The target is a high-potential iron-sulfur protein from Pseudomonadota.

Target sequence: MVSRRNFVKLAAVSASVPLLGQVSLSASAAEKVPADDPAALSLKYVEVASDATRTDKGGVAGADQICGNCRFYADSDTPDWGGCVLFQNRLVAKGGWCVGWVPAT

Starting nanobody, numbered sequentially along the chain: QVQLQESGGGLVQPGGSLRLSCAASGSILSDYPTGWYRQVPGKERELVATIFGERNMAFADSARGRFTISRGNAKNTVYLQMNNLKPEDTAVYYCWSLDLTPFFGETWGQGTQVTVSS

Here is the predicted structure of the unmutated complex.
Amino acid sequence: MVSRRNFVKLAAVSASVPLLGQVSLSASAAEKVPADDPAALSLKYVEVASDATRTDKGGVAGADQICGNCRFYADSDTPDWGGCVLFQNRLVAKGGWCVGWVPAT
Amino acid sequence: QVQLQESGGGLVQPGGSLRLSCAASGSILSDYPTGWYRQVPGKERELVATIFGERNMAFADSARGRFTISRGNAKNTVYLQMNNLKPEDTAVYYCWSLDLTPFFGETWGQGTQVTVSS
């Protein structure tokens, strides 16, 4: 297995100089996408998919579309949150949605 | 409707470099997620790199550290710079853009062949 991938999965996290008592697991976890993130606003990202108006797309009814079944979503070590390619692999809610949604296959 | 045209593919030796270009017509790529997929015959298309806005870039593990993605000055062109190419990078490379309208989700170019021959 290529260990560089595991390093790269941690790349969204700075390992810069925290004190010992602050040993940051941030080296092992990605940041959640903030609600005011410019990319999130542009894609109208919501953490709860039912808060959005979702139209049918790719053979999937709008009401069934969530980040968790989006092509760009990858499960993470954080329950109910996963990395999204469109947000530089930062975490999105598994039950969320954005206008960038496309079916997994 | 946007139309995408790739260029810059070709034959290159292992360790070499290529720069793929994707030109859009009809709309502004900077407003849409844009990127590159590749397809090896007999396999599904796989994501290589994406860019959204000026700074949201993501790469497949196979591309990370070797490839970069950027926009052109006119904002209607996206580049994939591929360095340290390996035989397993041989594929047809497709430009891709996600049109955010409800009627037209994904747009694909026709593809450009990249061949890395030992």

All structures and changes in binding described here come from computation, not from experiment.

Introduced into this binder, L98V is a large setback for predicted binding. In CDR3, L98 rests against G100 in a target loop, whereas the mutant cannot be placed on the target with confidence. Valine is shorter and branches closer to the backbone, so it may fit this spot poorly. The starting design remains the template, the best design so far and the basis for the next mutant.

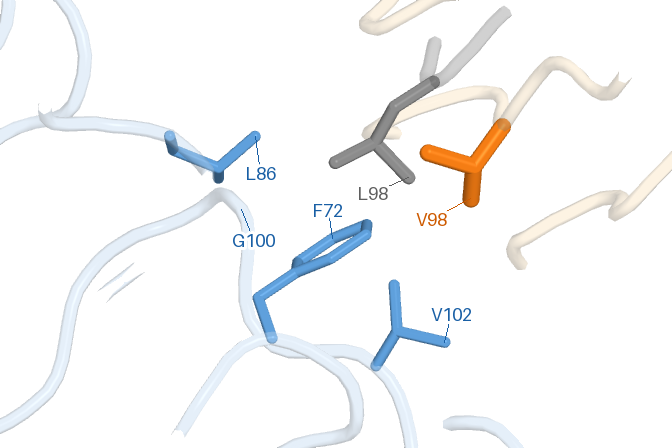
L98V near target F72, L86, G100 and V102, with the old side chain in gray, the new one in orange and target residues in blue. Throughout, dashed lines are the polar contacts of just the one model drawn; the text goes by what most predictions agree on, which may be fewer bonds.

The F52M mutant, modelled with the target, seems no different as a binder. In CDR2, F52 lies against the target's helical residues A39, S42 and L43, and methionine keeps A39 and L43. Binder N56 trades its hydrogen bond to target R90 for one to the L86 backbone, and binder T50 leaves target V85. A flexible hydrophobic chain apparently serves about as well as the ring. The template is unchanged.

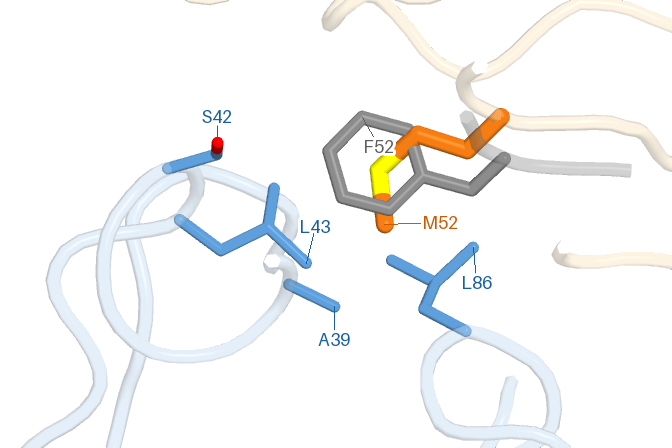
F52M beside target A39, S42, L43 and L86.

The binder is changed by P33F, in CDR1. What follows is a predicted impairment of binding. Proline touches target L86, and phenylalanine also reaches L43 and G100, but the binder shifts. Its L47 and F104 gain target F72 and V102, while its T50, F52 and N56 lose V85, A39 and R90, respectively. The bulky ring may win its contacts at the expense of CDR2, and it is not kept.

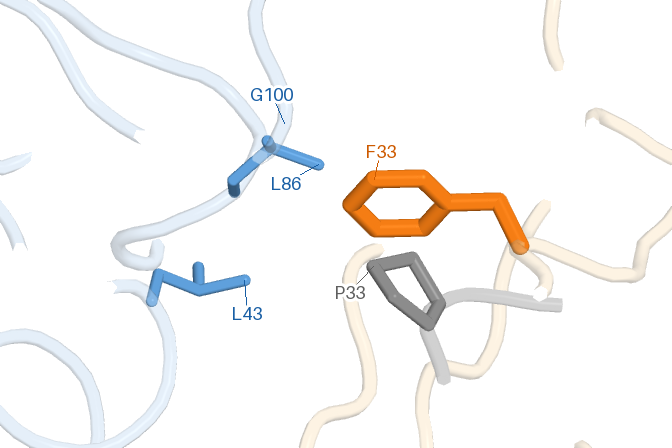
P33F with target L43, L86 and G100.

Engineered into the template, L98I greatly loosens predicted binding. Leucine's contact with target G100 gives way to a complex with no reliable arrangement. Isoleucine matches leucine in size but branches early, like valine, which suggests that shape is the difficulty. L98 stays.

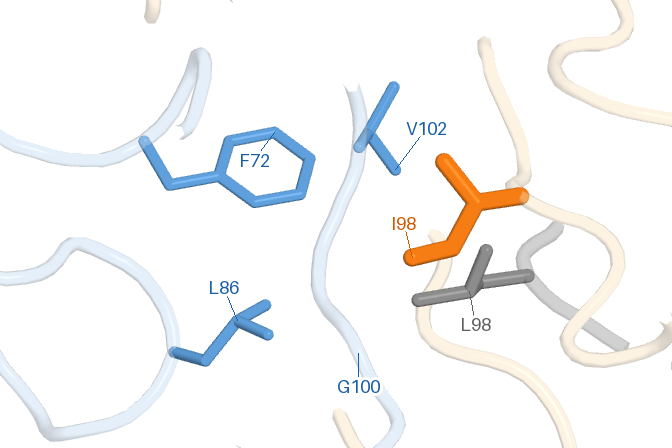
L98I among target F72, L86, G100 and V102.

After M57R, the binder is expected to hold the target more tightly than the template does. This CDR2 methionine only grazes target Q88, whereas R57 hydrogen-bonds to it through the binder's backbone. Binder L100 loses target V99. Since the new bond does not use the charged side chain, arginine may help indirectly by settling the loop. This mutant becomes the template.

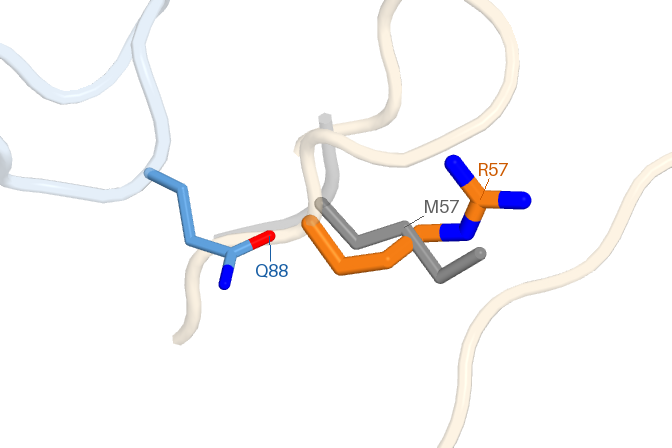
M57R next to target Q88.

Introduced together, F52I, R55S, N56D and F104I are a large setback for predicted binding. In the template, F52 covers target A39 and L43, R55 brushes Q88, and N56 touches F87 and Q88 while hydrogen-bonding to R90. In CDR3, F104 meets target V99 and makes a backbone hydrogen bond to K57. The mutant has no dependable placement, so no one substitution can be blamed, and none is kept.

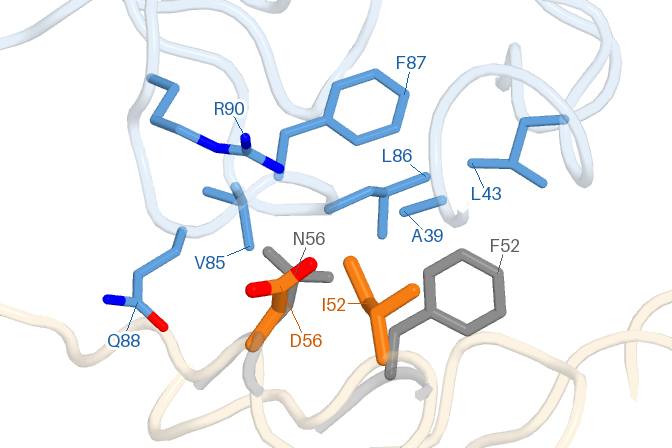
F52I and N56D, laid onto the earlier pose, near target A39, L43, L86, Q88 and R90.

The mutant with F52M and N56Y appears in the model to be a far weaker binder. The template's contacts from F52 to the target helix and from N56 to target F87, Q88 and R90 give way to an uncertain complex. F52M alone was tolerated on the starting design, so the large tyrosine, or its pairing with methionine, is the likelier problem. The template stands.

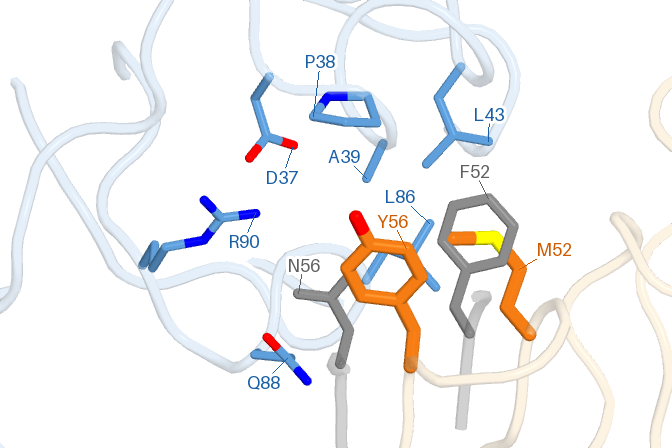
N56Y and F52M near target A39, L43, L86, Q88 and R90.

The binder is changed by N56Y and, in CDR3, L100T. The predicted result is weaker binding. The binder shifts, with Y56 lying against target P38 and A39 instead of F87, Q88 and R90. T100 gives up leucine's contact with target L43 and finds no stable partner. Binder P33 picks up L43, but T50 and F104 lose target V85 and V99. The new contacts apparently fail to repay the losses, and the pair is dropped.

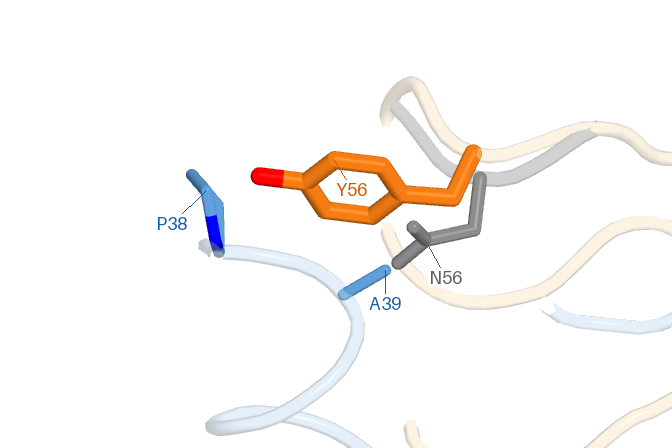
N56Y by target P38 and A39, with the old binder laid onto the new pose.

Engineered into the template, N56G, L100A, F104L and E106D sharply loosen predicted binding. All shrink interface side chains, including CDR3's E106, which forms a salt bridge with target R71 and touches V102. No convincing complex emerges. Lost hydrophobic surface, the missing side-chain bond to target R90 and a shorter reach toward R71 could each contribute. None is carried forward.

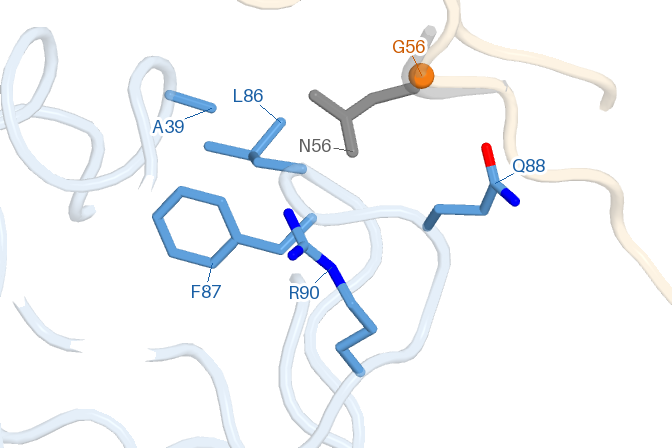
N56G, laid onto the earlier pose, near target A39, L86, F87, Q88 and R90.

After E106I, the binder is predicted to hold the target far more loosely than the template does. Isoleucine might suit target V102, but it cannot replace glutamate's salt bridge to R71, and the mutant finds no well-defined position. This single substitution suggests that the charge pair is an important anchor. E106 is retained.

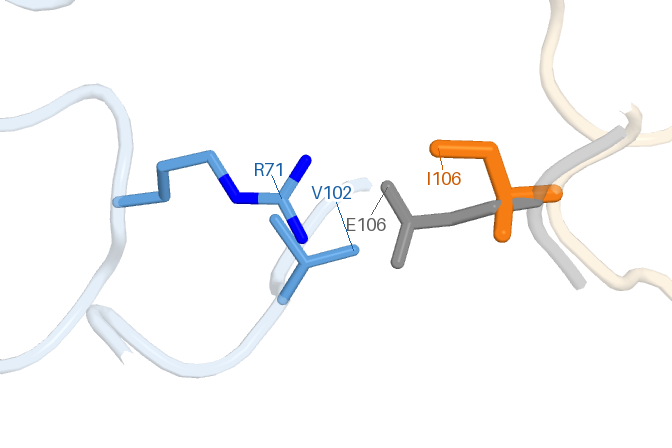
E106I, laid onto the earlier pose, beside target R71 and V102.

Introduced into the template, N56Y and L98D are a severe setback for predicted binding. They replace the asparagine bonded to target R90 and the leucine lying against target G100, leaving the binder's placement unresolved. Added bulk in CDR2 and added charge in CDR3 cannot be judged separately here, and the mutant is set aside.

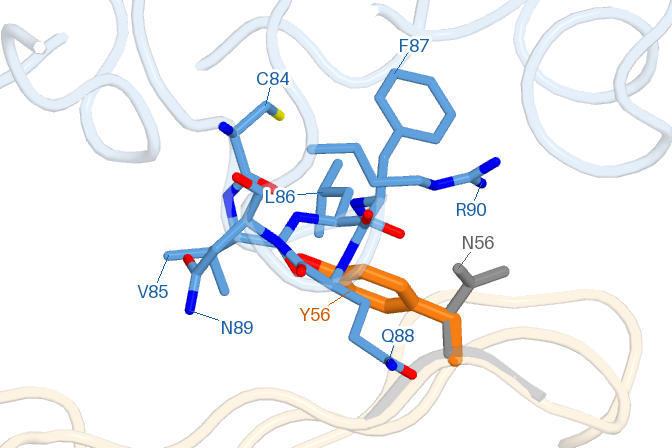
N56Y, laid onto the earlier pose, along the target stretch from C84 to R90.

Modelled with the target, the mutant carrying F52L, N56Q, F104M and E106F seems a much weaker binder. It alters the side chains facing target L43, R90, V99 and R71, and yields no trustworthy complex. Losing the R71 salt bridge could be enough, judging by E106I, although the other substitutions may contribute. The template is unchanged.

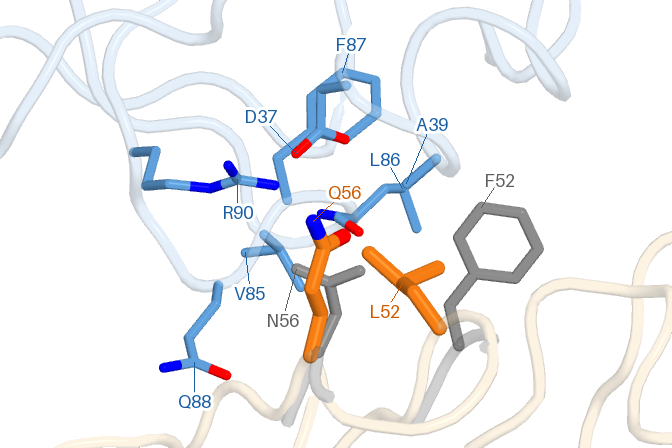
F52L and N56Q, laid onto the earlier pose, near target A39, L86, Q88 and R90.

The binder is changed by P33L, F52M, N56Y and L100T. What follows is a predicted enhancement of binding. In a shifted pose, L33 keeps proline's contact with target L86, M52 trades A39 for S42 while keeping L43, and T100 moves from L43 to V99. Y56 leaves target F87, Q88 and R90 to lie against A39 and L43 and hydrogen-bond to the L86 backbone, a good use of a ring with a polar tip.

Elsewhere, binder F59 gains a backbone hydrogen bond to target Q88 as R57 loses its own. Binder L47 and L98 gain target F72 and V102, while T50 and F104 lose V85 and V99. N56Y fared poorly with either F52M or L100T alone, so the benefit seems to depend on the combination. P33L is the new ingredient, but it is never tested by itself. This mutant becomes the template.

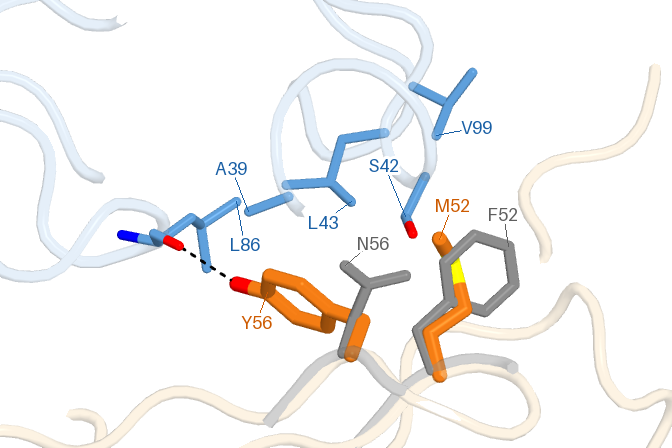
N56Y and F52M with target A39, S42, L43, L86 and V99, the old binder laid onto the new pose.

Engineered into this template, Y56R, T100S, T101I and F104R greatly loosen predicted binding. Beforehand, Y56 bridges the target helix and L86, T100 touches V99, F104 lies along K57 and G58, and T101 has no consistent partner. Afterward, the binder cannot be positioned reliably. Arginine may suit neither the hydrophobic helix face nor the positive K57, though these effects are not isolated. None of the substitutions is kept.

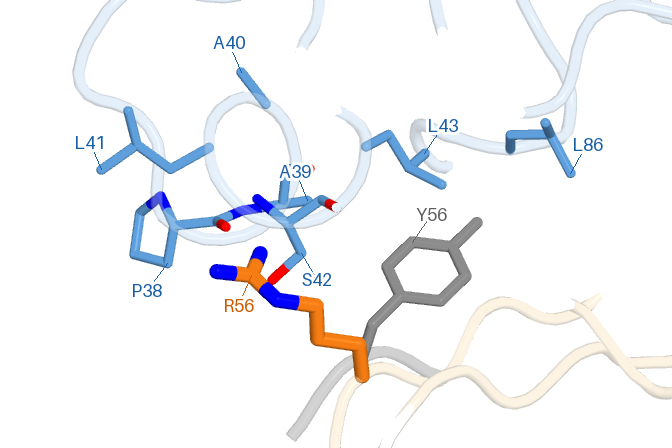
Y56R, laid onto the earlier pose, near target residues P38 to L43 and L86.

After L98D and F103P, the binder is expected to grip the target more tightly than the template does. D98 exchanges leucine's contacts with target G100 and V102 for a salt bridge to K57. CDR3 position 103 has no lasting contact before or after, though proline may stiffen the loop. Binder Y37, Y56 and P102 gain target R71, S42 and T55, while M52 and F104 lose S42 and G58.

The salt bridge is an appealing explanation, but neither substitution is tested alone. L98D was also part of a much weaker predicted binder on the previous template, so its value probably depends on the pose or the loop's shape. Both substitutions are carried forward.

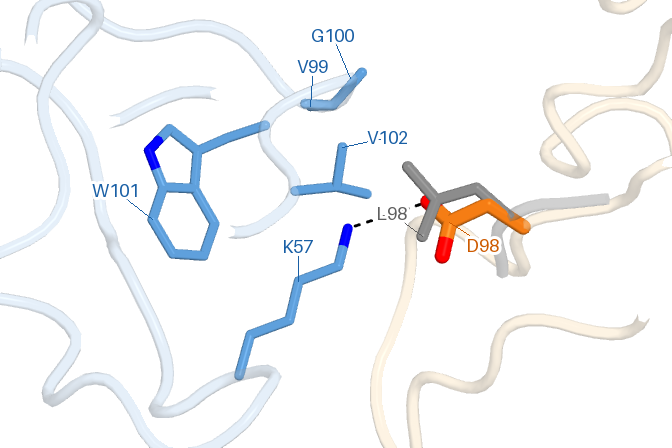
L98D with target K57, V99, G100, W101 and V102.

Introduced into this binder, R55H and F104Y are neutral for predicted binding. Position 55 stays free of persistent contacts. F104 lies along target T55, D56 and K57, whereas tyrosine only skims K57 and G58. Binder L33, M52 and E106 gain target G100, S42 and V102, while Y37, L47 and Y56 lose F72, V85 and S42. The exchanges seem to cancel, and the template is retained.

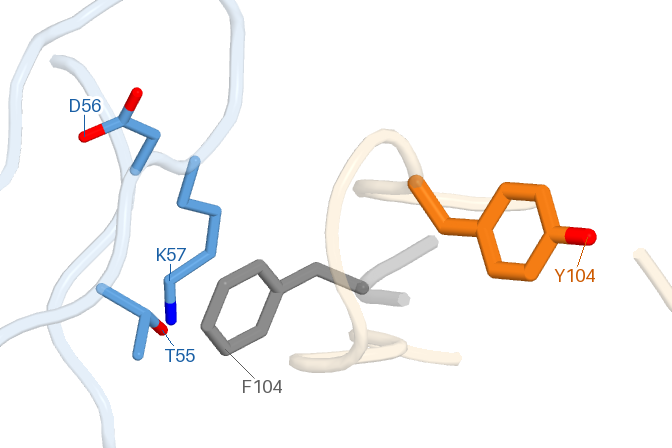
F104Y beside target T55, D56 and K57.

The best design overall is therefore the template carrying P33L, F52M, N56Y, M57R, L98D, L100T and F103P. It has a confidently modelled interface and is predicted to bind far better than the starting nanobody.

Final sequence: QVQLQESGGGLVQPGGSLRLSCAASGSILSDYLTGWYRQVPGKERELVATIMGERYRAFADSARGRFTISRGNAKNTVYLQMNNLKPEDTAVYYCWSDDTTPPFGETWGQGTQVTVSS

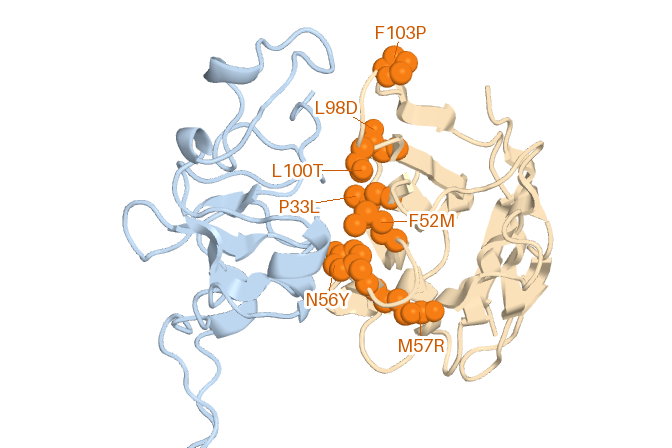
The whole final complex, with the target in pale blue, the binder in pale orange and side chains that differ from the start as orange spheres.

Against this target, the predictions favor a hydrophobic core supported by charge pairs. Binder L33, M52 and Y56 cover target L86 and the helix face of A39, S42 and L43, with the tyrosine also hydrogen-bonding to the L86 backbone. Framework Y37 and L47, together with CDR3's W96, supply large aromatic or aliphatic surfaces for target F72, and L47 also meets V85.

Acidic side chains are favored opposite the target's positive charges: E106 for R71, which also hydrogen-bonds to binder Y37, and, in the final setting, D98 for K57. Binder P102 and F104 line the target loop from T55 to K57, and the small T100 meets V99. The binder's F59 backbone and D61 provide hydrogen bonds to target Q88 and N89.

The predictions argue against removing the acid at binder position 106 and, at least in the starting pose, against phenylalanine at 33 or valine and isoleucine at 98. Every mutant with a non-aromatic residue at 104 also fares badly, though always alongside other substitutions. Y56 and D98 are favored only with the right companions, so they are best judged as parts of a combination.